# Side-chain changes at an antibody interface with UDP-3-O-[3-hydroxymyristoyl] glucosamine N-acyltransferase

The surface covered by this antibody Fv comprises the target's N-terminus, a short helix, and neighbouring loops and strands rich in hydrophobic residues. The target is a segment of UDP-3-O-[3-hydroxymyristoyl] glucosamine N-acyltransferase from Enterobacterales. All structures and binding changes come from a predictive model, not from measurement.

Target: MPSIRLADLAQQLDAELHGDGDIVITGVASMQSAQTGHITFMVNPKYREHLGLCQASAVVMTQDDLPFAKSAALVVKNPT

Starting design: VH: EVKLQESGPSLVKPSQTLSLTCSVTGDDINNVFISWIRQFPGNRLEYMGFVITDDYAKYNPSLKSRISITRDTSKNQYYLDLNSVTTEDTAVYYCANLSLDYWGQGTTVTVSS VL: DIELTQSPATLSVTPGNSVSISCRASQSVLSKDGENYLFWYQQKSHESPRLLIKYATELVSGIPSRFSGSGSGTDFTLSINSVETEDLAVYFCQQSFKPPPTFGGGTKLEIK

Backbone model:
């Protein structure tokens, strides 16, 4: 099964990694459907309060979103 | 076993759009993050870009706004479009996973009148 | 962009002898967590590149142990001990430290 270390994904995205860089990412899913091994993207700040229910192993977000993170995060300038 | 297979035309005329497909078998496209890489005559390799979601792709700045990498989850395929080609775009085009540890076989594209 | 300069461009060797290939980066590829994002590939005629070495030193499963990598920061070496005729190929270094990923110009290994 193809996979990538979260630290390696952070390098590829030019992202600031917050959390365990050895987390293994196996796929991508929506915030609502994501499970262990998935990354997801949080684009809209109104979903900050939903981060506590998200099961993703890491979330791609902005610096302004970071205080709301409940998991590992990849901080980028623009999540789109 | 995941397999990547490039396909598309082998000859494209200058000023046209080069369009290539990367077909993914053996896993769902959401579990296979894809990059496009090309290799020019003389062996030089150039990373072109990647896509993770329908809304998240990043491109080599050297390709400016000429490049688009997209995907279709229903067909389990990724696509490369390169606009306004010249003879300098003649190359072997590869798709590979994001970590660049497994690659398709490549497809040769010649840009010529 | 991080430029990778390989030397030599071409290398000719008798089977059983050893060779080293140099890759020099225009800026460090060493990450904060101590990993060098430098990778080595082999490409035989009419084939796609094959990953040999990850993170400058980590031999990929299934690659013969005669291949090894060393170096850190900006200076890296691929070594092939006791070269075999099947090692005829072009060898590339590649960095994934800072986007875009970039490749060295390649070193063609010829067998005498």
């Amino acid at each position: 099964m193809p996979s990538i270390r979260l630290a390696d994904l952070a390098q590829q995205l030019d992202a600031e990694l917050h959390g365990d860089g050895d987390i293994v990412i196996t796929g991508v899913a929506s915030m609502q459907s994501a499970q262990t091994g998935h990354i997801t993207f949080m684009v809209n700040p109104k979903y900050r309060e939903h981060l506590g229910l998200c099961q993703a192993s890491a979330v791609v977000m902005t610096q302004d979103d970071l205080p709301f993170a409940k998991s590992a995060a990849l901080v980028v300038k623009n999540p789109t | 076993e995941v397999k990547l297979q490039e396909s598309g035309p082998s000859l494209v005329k200058p000023s046209q759009t080069l369009s290539l497909t990367c077909s993914v078998t053996g896993d769902d496209i959401n579990n296979v993050f894809i990059s496009w890489i090309r290799q020019f005559p003389g062996n030089r390799l150039e990373y072109m870009g990647f896509v993770i979601t329908d809304d998240y792709a990043k491109y080599n700045p050297s390709l400016k706004s000429r490049i688009s990498i997209t995907r279709d989850t229903s067909k389990n395929q990724y696509y490369l479009d390169l606009n306004s080609v010249t003879t300098e775009d003649t190359a072997v085009y590869y798709c590979a996973n994001l970590s660049l540890d497994y690659w398709g076989q490549g497809t040769t594209v010649t840009v010529s009148s | 962009d991080i430029e990778l300069t390989q030397s030599p461009a071409t290398l000719s060797v008798t089977p059983g002898n050893s060779v080293s290939i140099s890759c020099r980066a225009s800026q460090s590829v060493l990450s904060k967590d101590g990993e060098n994002y430098l990778f080595w590939y082999q490409q035989k005629s009419h084939e796609s590149p094959r990953l040999l070495i990850k993170y400058a030193t980590e031999l990929v499963s299934g690659i013969p142990s005669r291949f090894s990598g060393s170096g850190s920061g900006t200076d890296f070496t691929l070594s092939i001990n006791s070269v075999e005729t099947e090692d005829l190929a072009v060898y590339f270094c590649q960095q994934s430290f800072k986007p875009p990923p970039t490749f060295g110009g390649g070193t063609k290994l010829e067998i005498k």

The prefixes H: and L: mark the binder's heavy and light chains, numbered sequentially; unprefixed residues belong to the target. Each mutant is compared with the parent, the best design so far.

## 1. Changes in CDR-L1 and CDR-L3

With L:p.Glu35Asp and L:p.Pro101Thr, computed binding is essentially unchanged, and the parent stays. L:Asp35 forms a salt bridge with Arg5 that the glutamate lacked, while L:101 still only grazes Gln12. H:Ser99 gains a hydrogen bond to the Ser3 backbone, but H:Tyr47 loses its bond to Gln12, perhaps offsetting the gains.

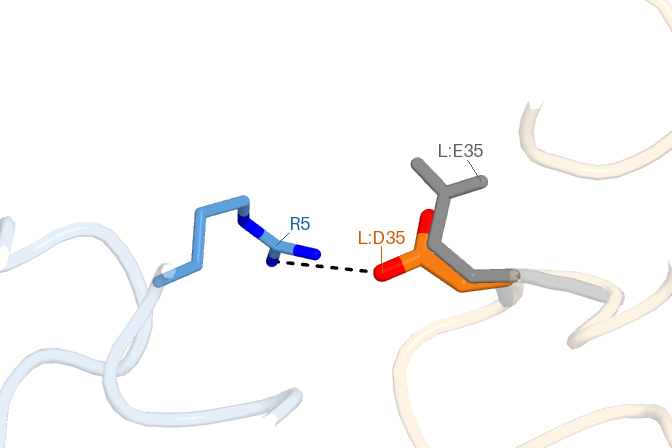
L:p.Glu35Asp beside Arg5, with the old side chain gray, the new one orange and the target blue. Throughout, dashed lines are the polar contacts of just the one model drawn; the text goes by what most predictions agree on, which may be fewer bonds.

## 2. Changes in CDR-H3 and CDR-L2

The pair H:p.Leu98Phe and L:p.Tyr55Phe is predicted to diminish binding. H:Phe98 adds Leu9 and Leu13 to the leucine's contacts with Ile4 and Gln12, yet H:Tyr47 and H:Phe50 lose hold of Gln12, suggesting crowding. L:Phe55, lacking a hydroxyl, can no longer hydrogen-bond to Asp8. Either change could be responsible.

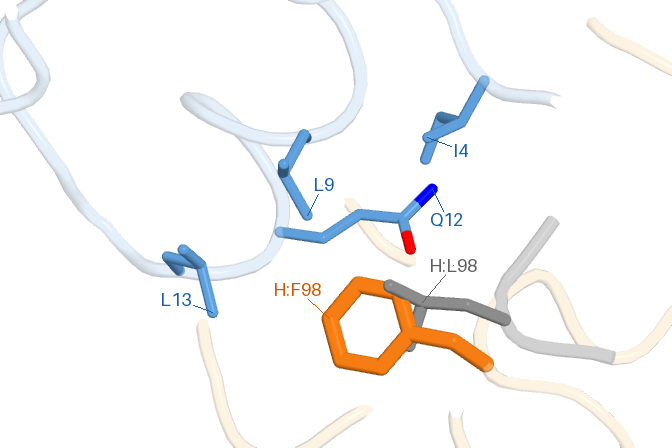
H:p.Leu98Phe with Ile4, Leu9, Gln12 and Leu13.

## 3. Changes across the heavy-chain CDRs

Together, H:p.Phe33Tyr, H:p.Phe50Met and H:p.Tyr102Arg are predicted to destabilize the complex severely. In the parent, H:Phe33 lies against Ile25, Gly27, Val28 and Ile39, H:Phe50 against Gln12 and Leu13, and H:Tyr102 against Pro2. The mutant cannot be placed reliably, so the cost of altering each aromatic contact is unknown.

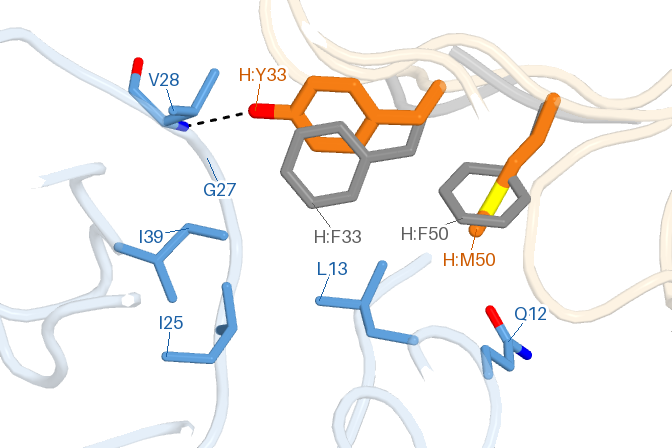
H:p.Phe33Tyr and H:p.Phe50Met with Gln12, Leu13, Ile25, Gly27, Val28 and Ile39.

## 4. Changes in CDR-H2 and CDR-H3

For H:p.Ile52Asp with H:p.Ser99Thr, the predicted effect is strongly negative. No dependable binding geometry emerges. H:Ile52 normally rests on Val28 and Phe41, where burying a carboxylate would probably be costly. H:Ser99 only brushes Ser3 and Ile4, though its replacement may contribute.

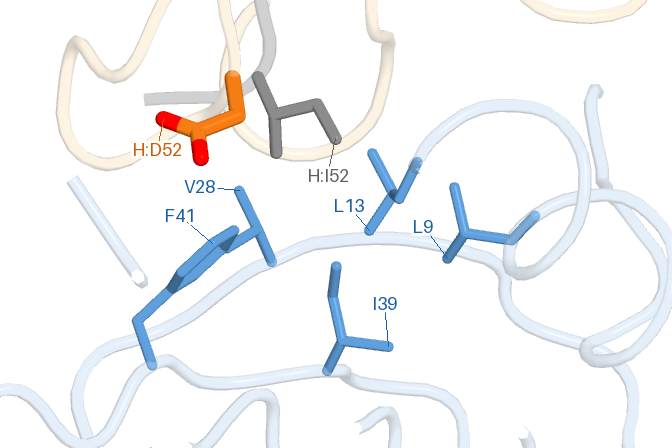
H:p.Ile52Asp, laid onto the parent's pose, with Leu9, Leu13, Val28, Ile39 and Phe41.

## 5. Changes in CDR-H1 and CDR-L2

The mutant carrying H:p.Phe33Leu and L:p.Glu58Thr scores level with the parent in the prediction and is set aside. Of the phenylalanine's partners, the smaller leucine retains only Gly27. However, H:Ile52 reaches Ile39, and new hydrogen bonds join H:Asn31 to His38 and H:Ser99 to the Ser3 backbone, possibly compensating. Neither residue at L:58 makes steady contact.

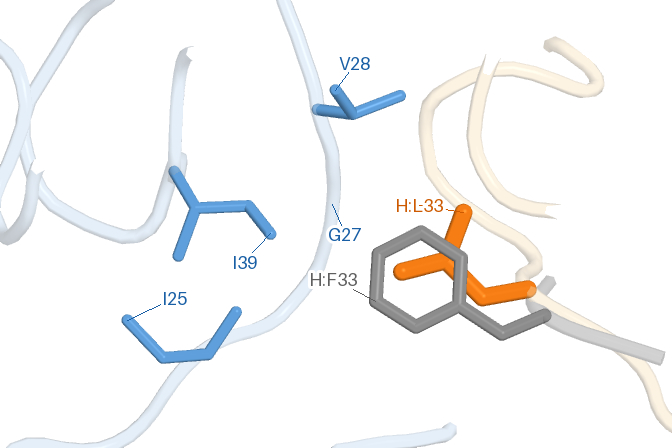
H:p.Phe33Leu with Ile25, Gly27, Val28 and Ile39.

## 6. Changes in CDR-H1 and CDR-H2

Computed binding goes down sharply with H:p.Asn30Ile and H:p.Phe50Leu. The backbone hydrogen bond and packing between H:30 and Val28 disappear, as does the contact of H:50 with Gln12 and Leu13. Isoleucine could in principle make the same backbone bond, so its loss suggests a shifted loop or binder.

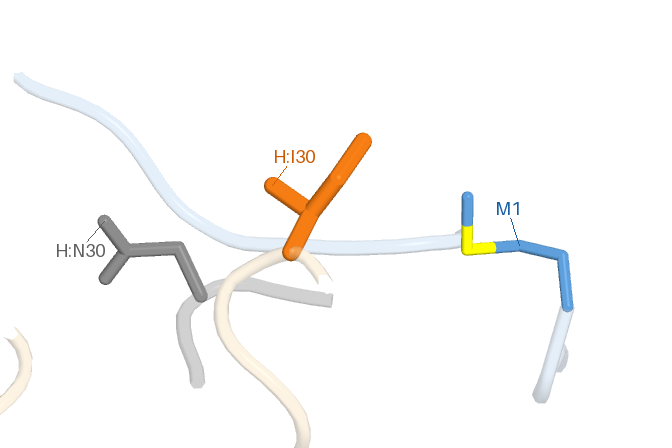
H:p.Asn30Ile near Met1, with the parent laid onto the mutant's pose.

## 7. Further changes in CDR-H1 and CDR-H2

Combining H:p.Phe33Leu with H:p.Asp55Thr has a neutral predicted effect, and the parent is retained. H:55 remains marginal, at Thr80. H:Leu33 again keeps only Gly27, with the same gains nearby as in mutant 5. The repetition suggests that this hydrophobic patch tolerates a smaller nonpolar residue.

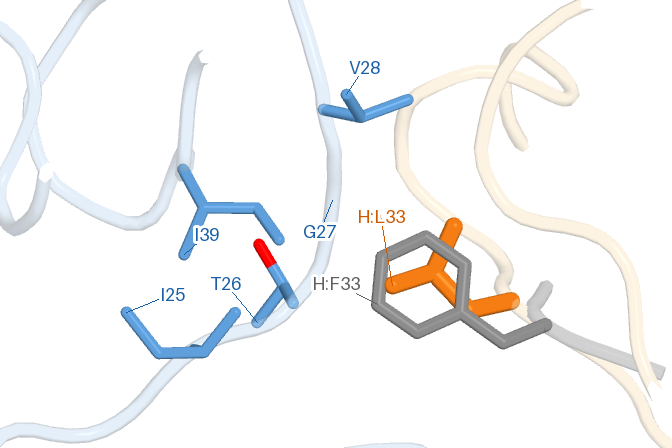
H:p.Phe33Leu with Ile25, Thr26, Gly27, Val28 and Ile39.

## 8. Changes within CDR-H3

H:p.Leu98Glu and H:p.Tyr102Ser are jointly predicted to diminish binding greatly. The model finds no trustworthy arrangement for the complex. Plausibly, glutamate brings an unpaired charge to the leucine's place against Ile4 and Gln12, while serine is too small to cover Pro2 as tyrosine does.

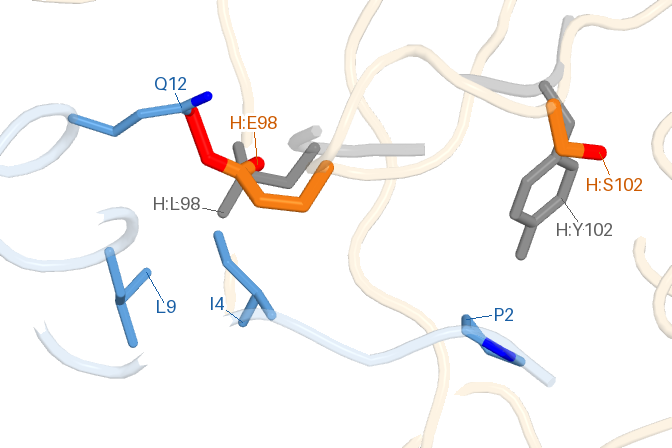
H:p.Leu98Glu and H:p.Tyr102Ser with Pro2, Ile4, Leu9 and Gln12.

## 9. Changes in CDR-H1 and CDR-H3

With H:p.Asn30Arg and H:p.Tyr102Asn, the modelled complex scores far below the parent. H:Arg30 merely skims Gly27 and Val28, without the backbone hydrogen bond, and H:Asn102 leaves Pro2. H:Tyr47 also loses Gln12. New contacts from H:Phe33 to Ile4 and from the H:Leu98 backbone to Gln12 apparently cannot compensate.

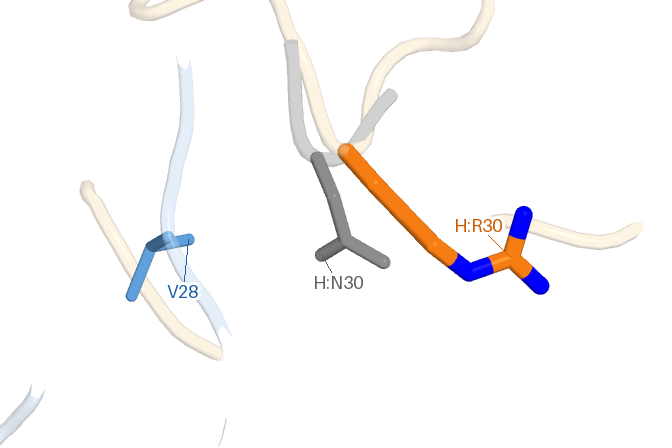
H:p.Asn30Arg beside Val28.

## 10. Further changes in CDR-L1 and CDR-L3

L:p.Asp33Arg with L:p.Phe97Leu is predicted to stabilize the complex, and this mutant becomes the parent. Whereas the aspartate hardly reached Ala7, the longer arginine packs against Ala7 and Gly21 and forms a salt bridge with Asp22, despite lying near the like-charged Arg5. That target arginine now engages L:Glu35 and L:Tyr37, although L:Glu35 sits close to the acidic Asp8. Since L:97 remains peripheral to Gln11, L:Arg33 is the likelier, though unproven, contributor.

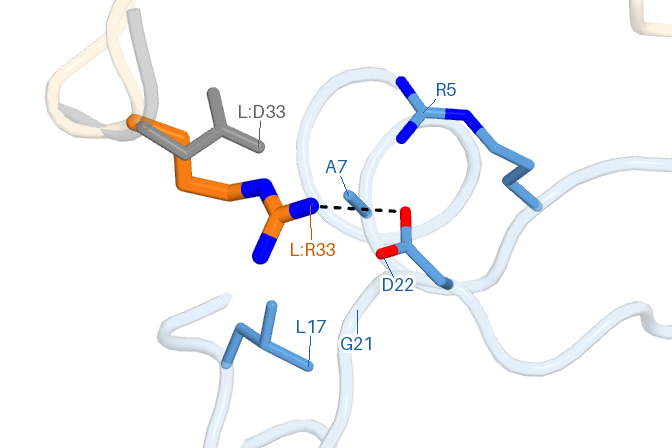
L:p.Asp33Arg with Arg5, Ala7, Leu17, Gly21 and Asp22.

## 11. Changes in CDR-H2 and CDR-L1

Computed binding goes up with H:p.Lys58Arg, L:p.Leu30Ile and L:p.Glu35Asp, and all are carried forward. Unlike the lysine, H:Arg58 hydrogen-bonds to the backbone of Asn78 and Thr80, a role suited to its broad guanidinium group. The shorter L:Asp35 keeps the Arg5 salt bridge without approaching Asp8, although L:Tyr37 loses its bond to Arg5. L:30 stays out of steady contact. Added hydrogen bonding and reduced repulsion may both help.

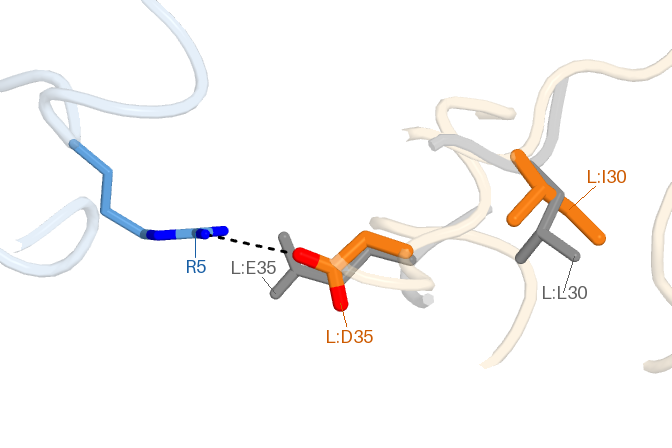
L:p.Glu35Asp and L:p.Leu30Ile, shown with Arg5.

## 12. Changes at H:33 and H:58

The predicted effect of H:p.Phe33Glu with H:p.Arg58Lys is strongly negative. Glutamate scarcely meets Gly27 and Val28, and both H:Asn30 and H:Thr53 lose their packing against Val28. Lysine forfeits the bonds to Asn78 and Thr80. Because earlier parents also carried lysine, a charge on the hydrophobic patch seems the greater liability.

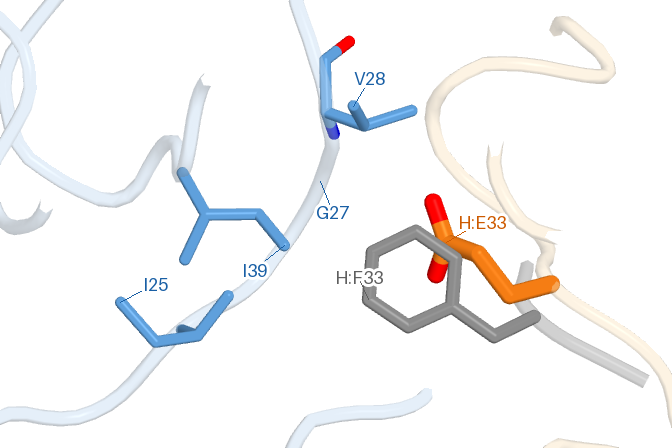
H:p.Phe33Glu with Ile25, Gly27, Val28 and Ile39.

## 13. Further changes in CDR-H2 and CDR-L1

H:p.Tyr56Trp, H:p.Arg58Ser and L:p.Arg33Tyr together are predicted to destabilize the complex markedly. Tryptophan keeps Leu13, Phe41 and Pro79, exchanging Thr80 for Val76. Serine makes none of the arginine's backbone bonds, and L:Tyr33 settles on Leu17, giving up the Asp22 salt bridge. These polar losses could explain the result, so the tryptophan cannot be judged separately.

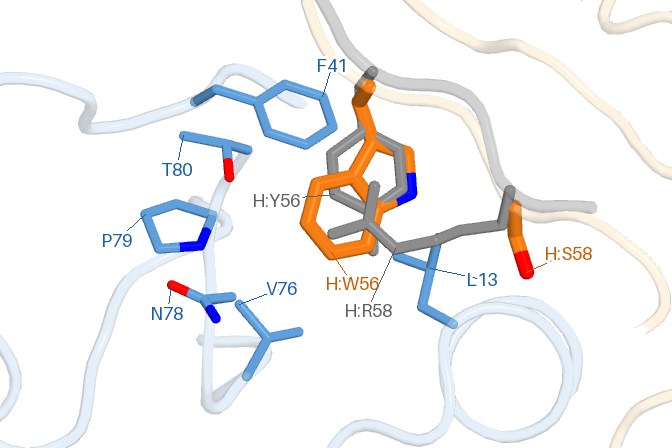
H:p.Tyr56Trp and H:p.Arg58Ser with Leu13, Phe41, Val76, Asn78, Pro79 and Thr80.

## 14. Changes at H:34 and H:98

The pair H:p.Ile34Gly and H:p.Leu98Val is predicted to boost binding, giving a new parent. H:34 has no steady target contact before or after, and H:Val98 keeps Gln12 but releases Ile4. Meanwhile H:Phe33 extends to Ile4 and Leu9, and H:Ser99 bonds to the Ser3 backbone. The smaller residues may let their neighbours settle closer, though their effects cannot be separated.

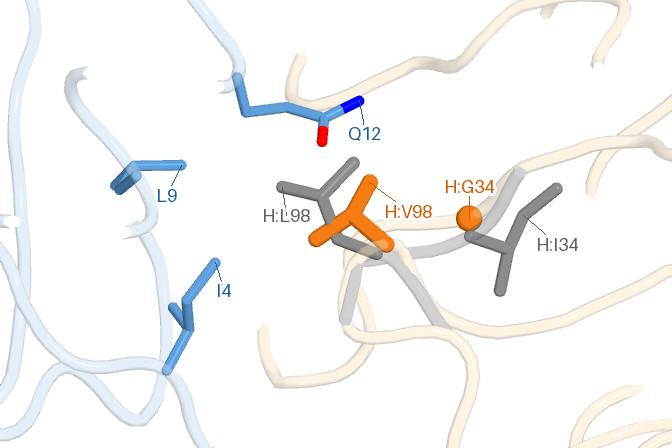
H:p.Leu98Val and H:p.Ile34Gly with Ile4, Leu9 and Gln12.

## 15. Changes at H:33 and H:102

Computed binding goes down with H:p.Phe33Tyr and H:p.Tyr102Arg, so neither is kept. H:Tyr33 gains a hydrogen bond to the Gly27 backbone but loses Ile4 and Ile39, suggesting that its hydroxyl disturbs the nonpolar fit. H:Arg102 abandons the tyrosine's packing against Met1 and Pro2 and its bond to the Met1 backbone. The H:Ser99 bond to Ser3 also disappears.

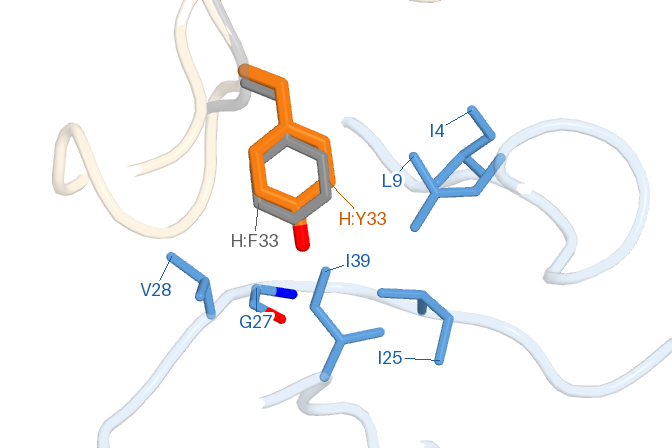
H:p.Phe33Tyr with Ile4, Leu9, Ile25, Gly27, Val28 and Ile39.

## The resulting design and the target's preferences

Mutant 14, which also carries the changes of mutants 10 and 11, is the best overall. It has a confidently modelled interface and scores far above the starting design in predicted binding.

Final design: VH: EVKLQESGPSLVKPSQTLSLTCSVTGDDINNVFGSWIRQFPGNRLEYMGFVITDDYARYNPSLKSRISITRDTSKNQYYLDLNSVTTEDTAVYYCANVSLDYWGQGTTVTVSS VL: DIELTQSPATLSVTPGNSVSISCRASQSVISKRGDNYLFWYQQKSHESPRLLIKYATELVSGIPSRFSGSGSGTDFTLSINSVETEDLAVYFCQQSLKPPPTFGGGTKLEIK

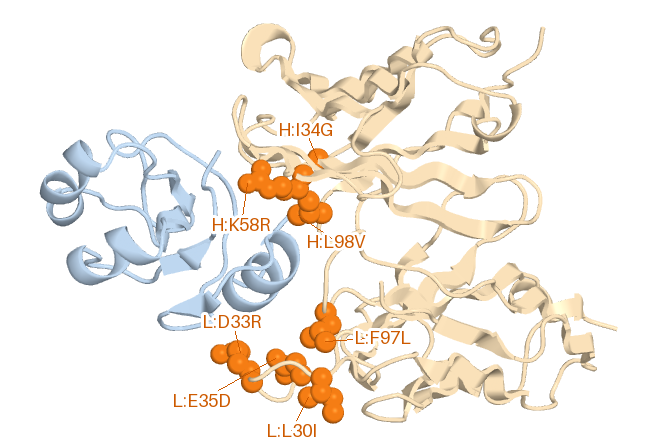
The final complex, with the target pale blue, the binder pale orange and side chains differing from the start as orange spheres.

Because changes always come in combination, individual preferences are inferences. The predictions favor a nonpolar core: phenylalanine at H:33, with leucine tolerated in the starting background; isoleucine at H:52 against Val28 and Phe41; and a compact aliphatic residue at H:98 beside Gln12, with valine best alongside H:Gly34. They favor retaining H:Asn30 at Val28, aromatic rings at H:50 and H:56 over Leu13, and H:Tyr102 at the N-terminus.

Around this core, they favor matched polar partners: L:Arg33 for Asp22, L:Asp35 for Arg5, L:Tyr37 and L:Tyr55 for Asp8, and H:Arg58 for the backbone of Asn78 and Thr80. On the same computed evidence, a binder should avoid acidic side chains at H:33, H:52 and H:98, extra bulk at H:98, and replacement of H:Asn30, H:Phe50 or H:Tyr102.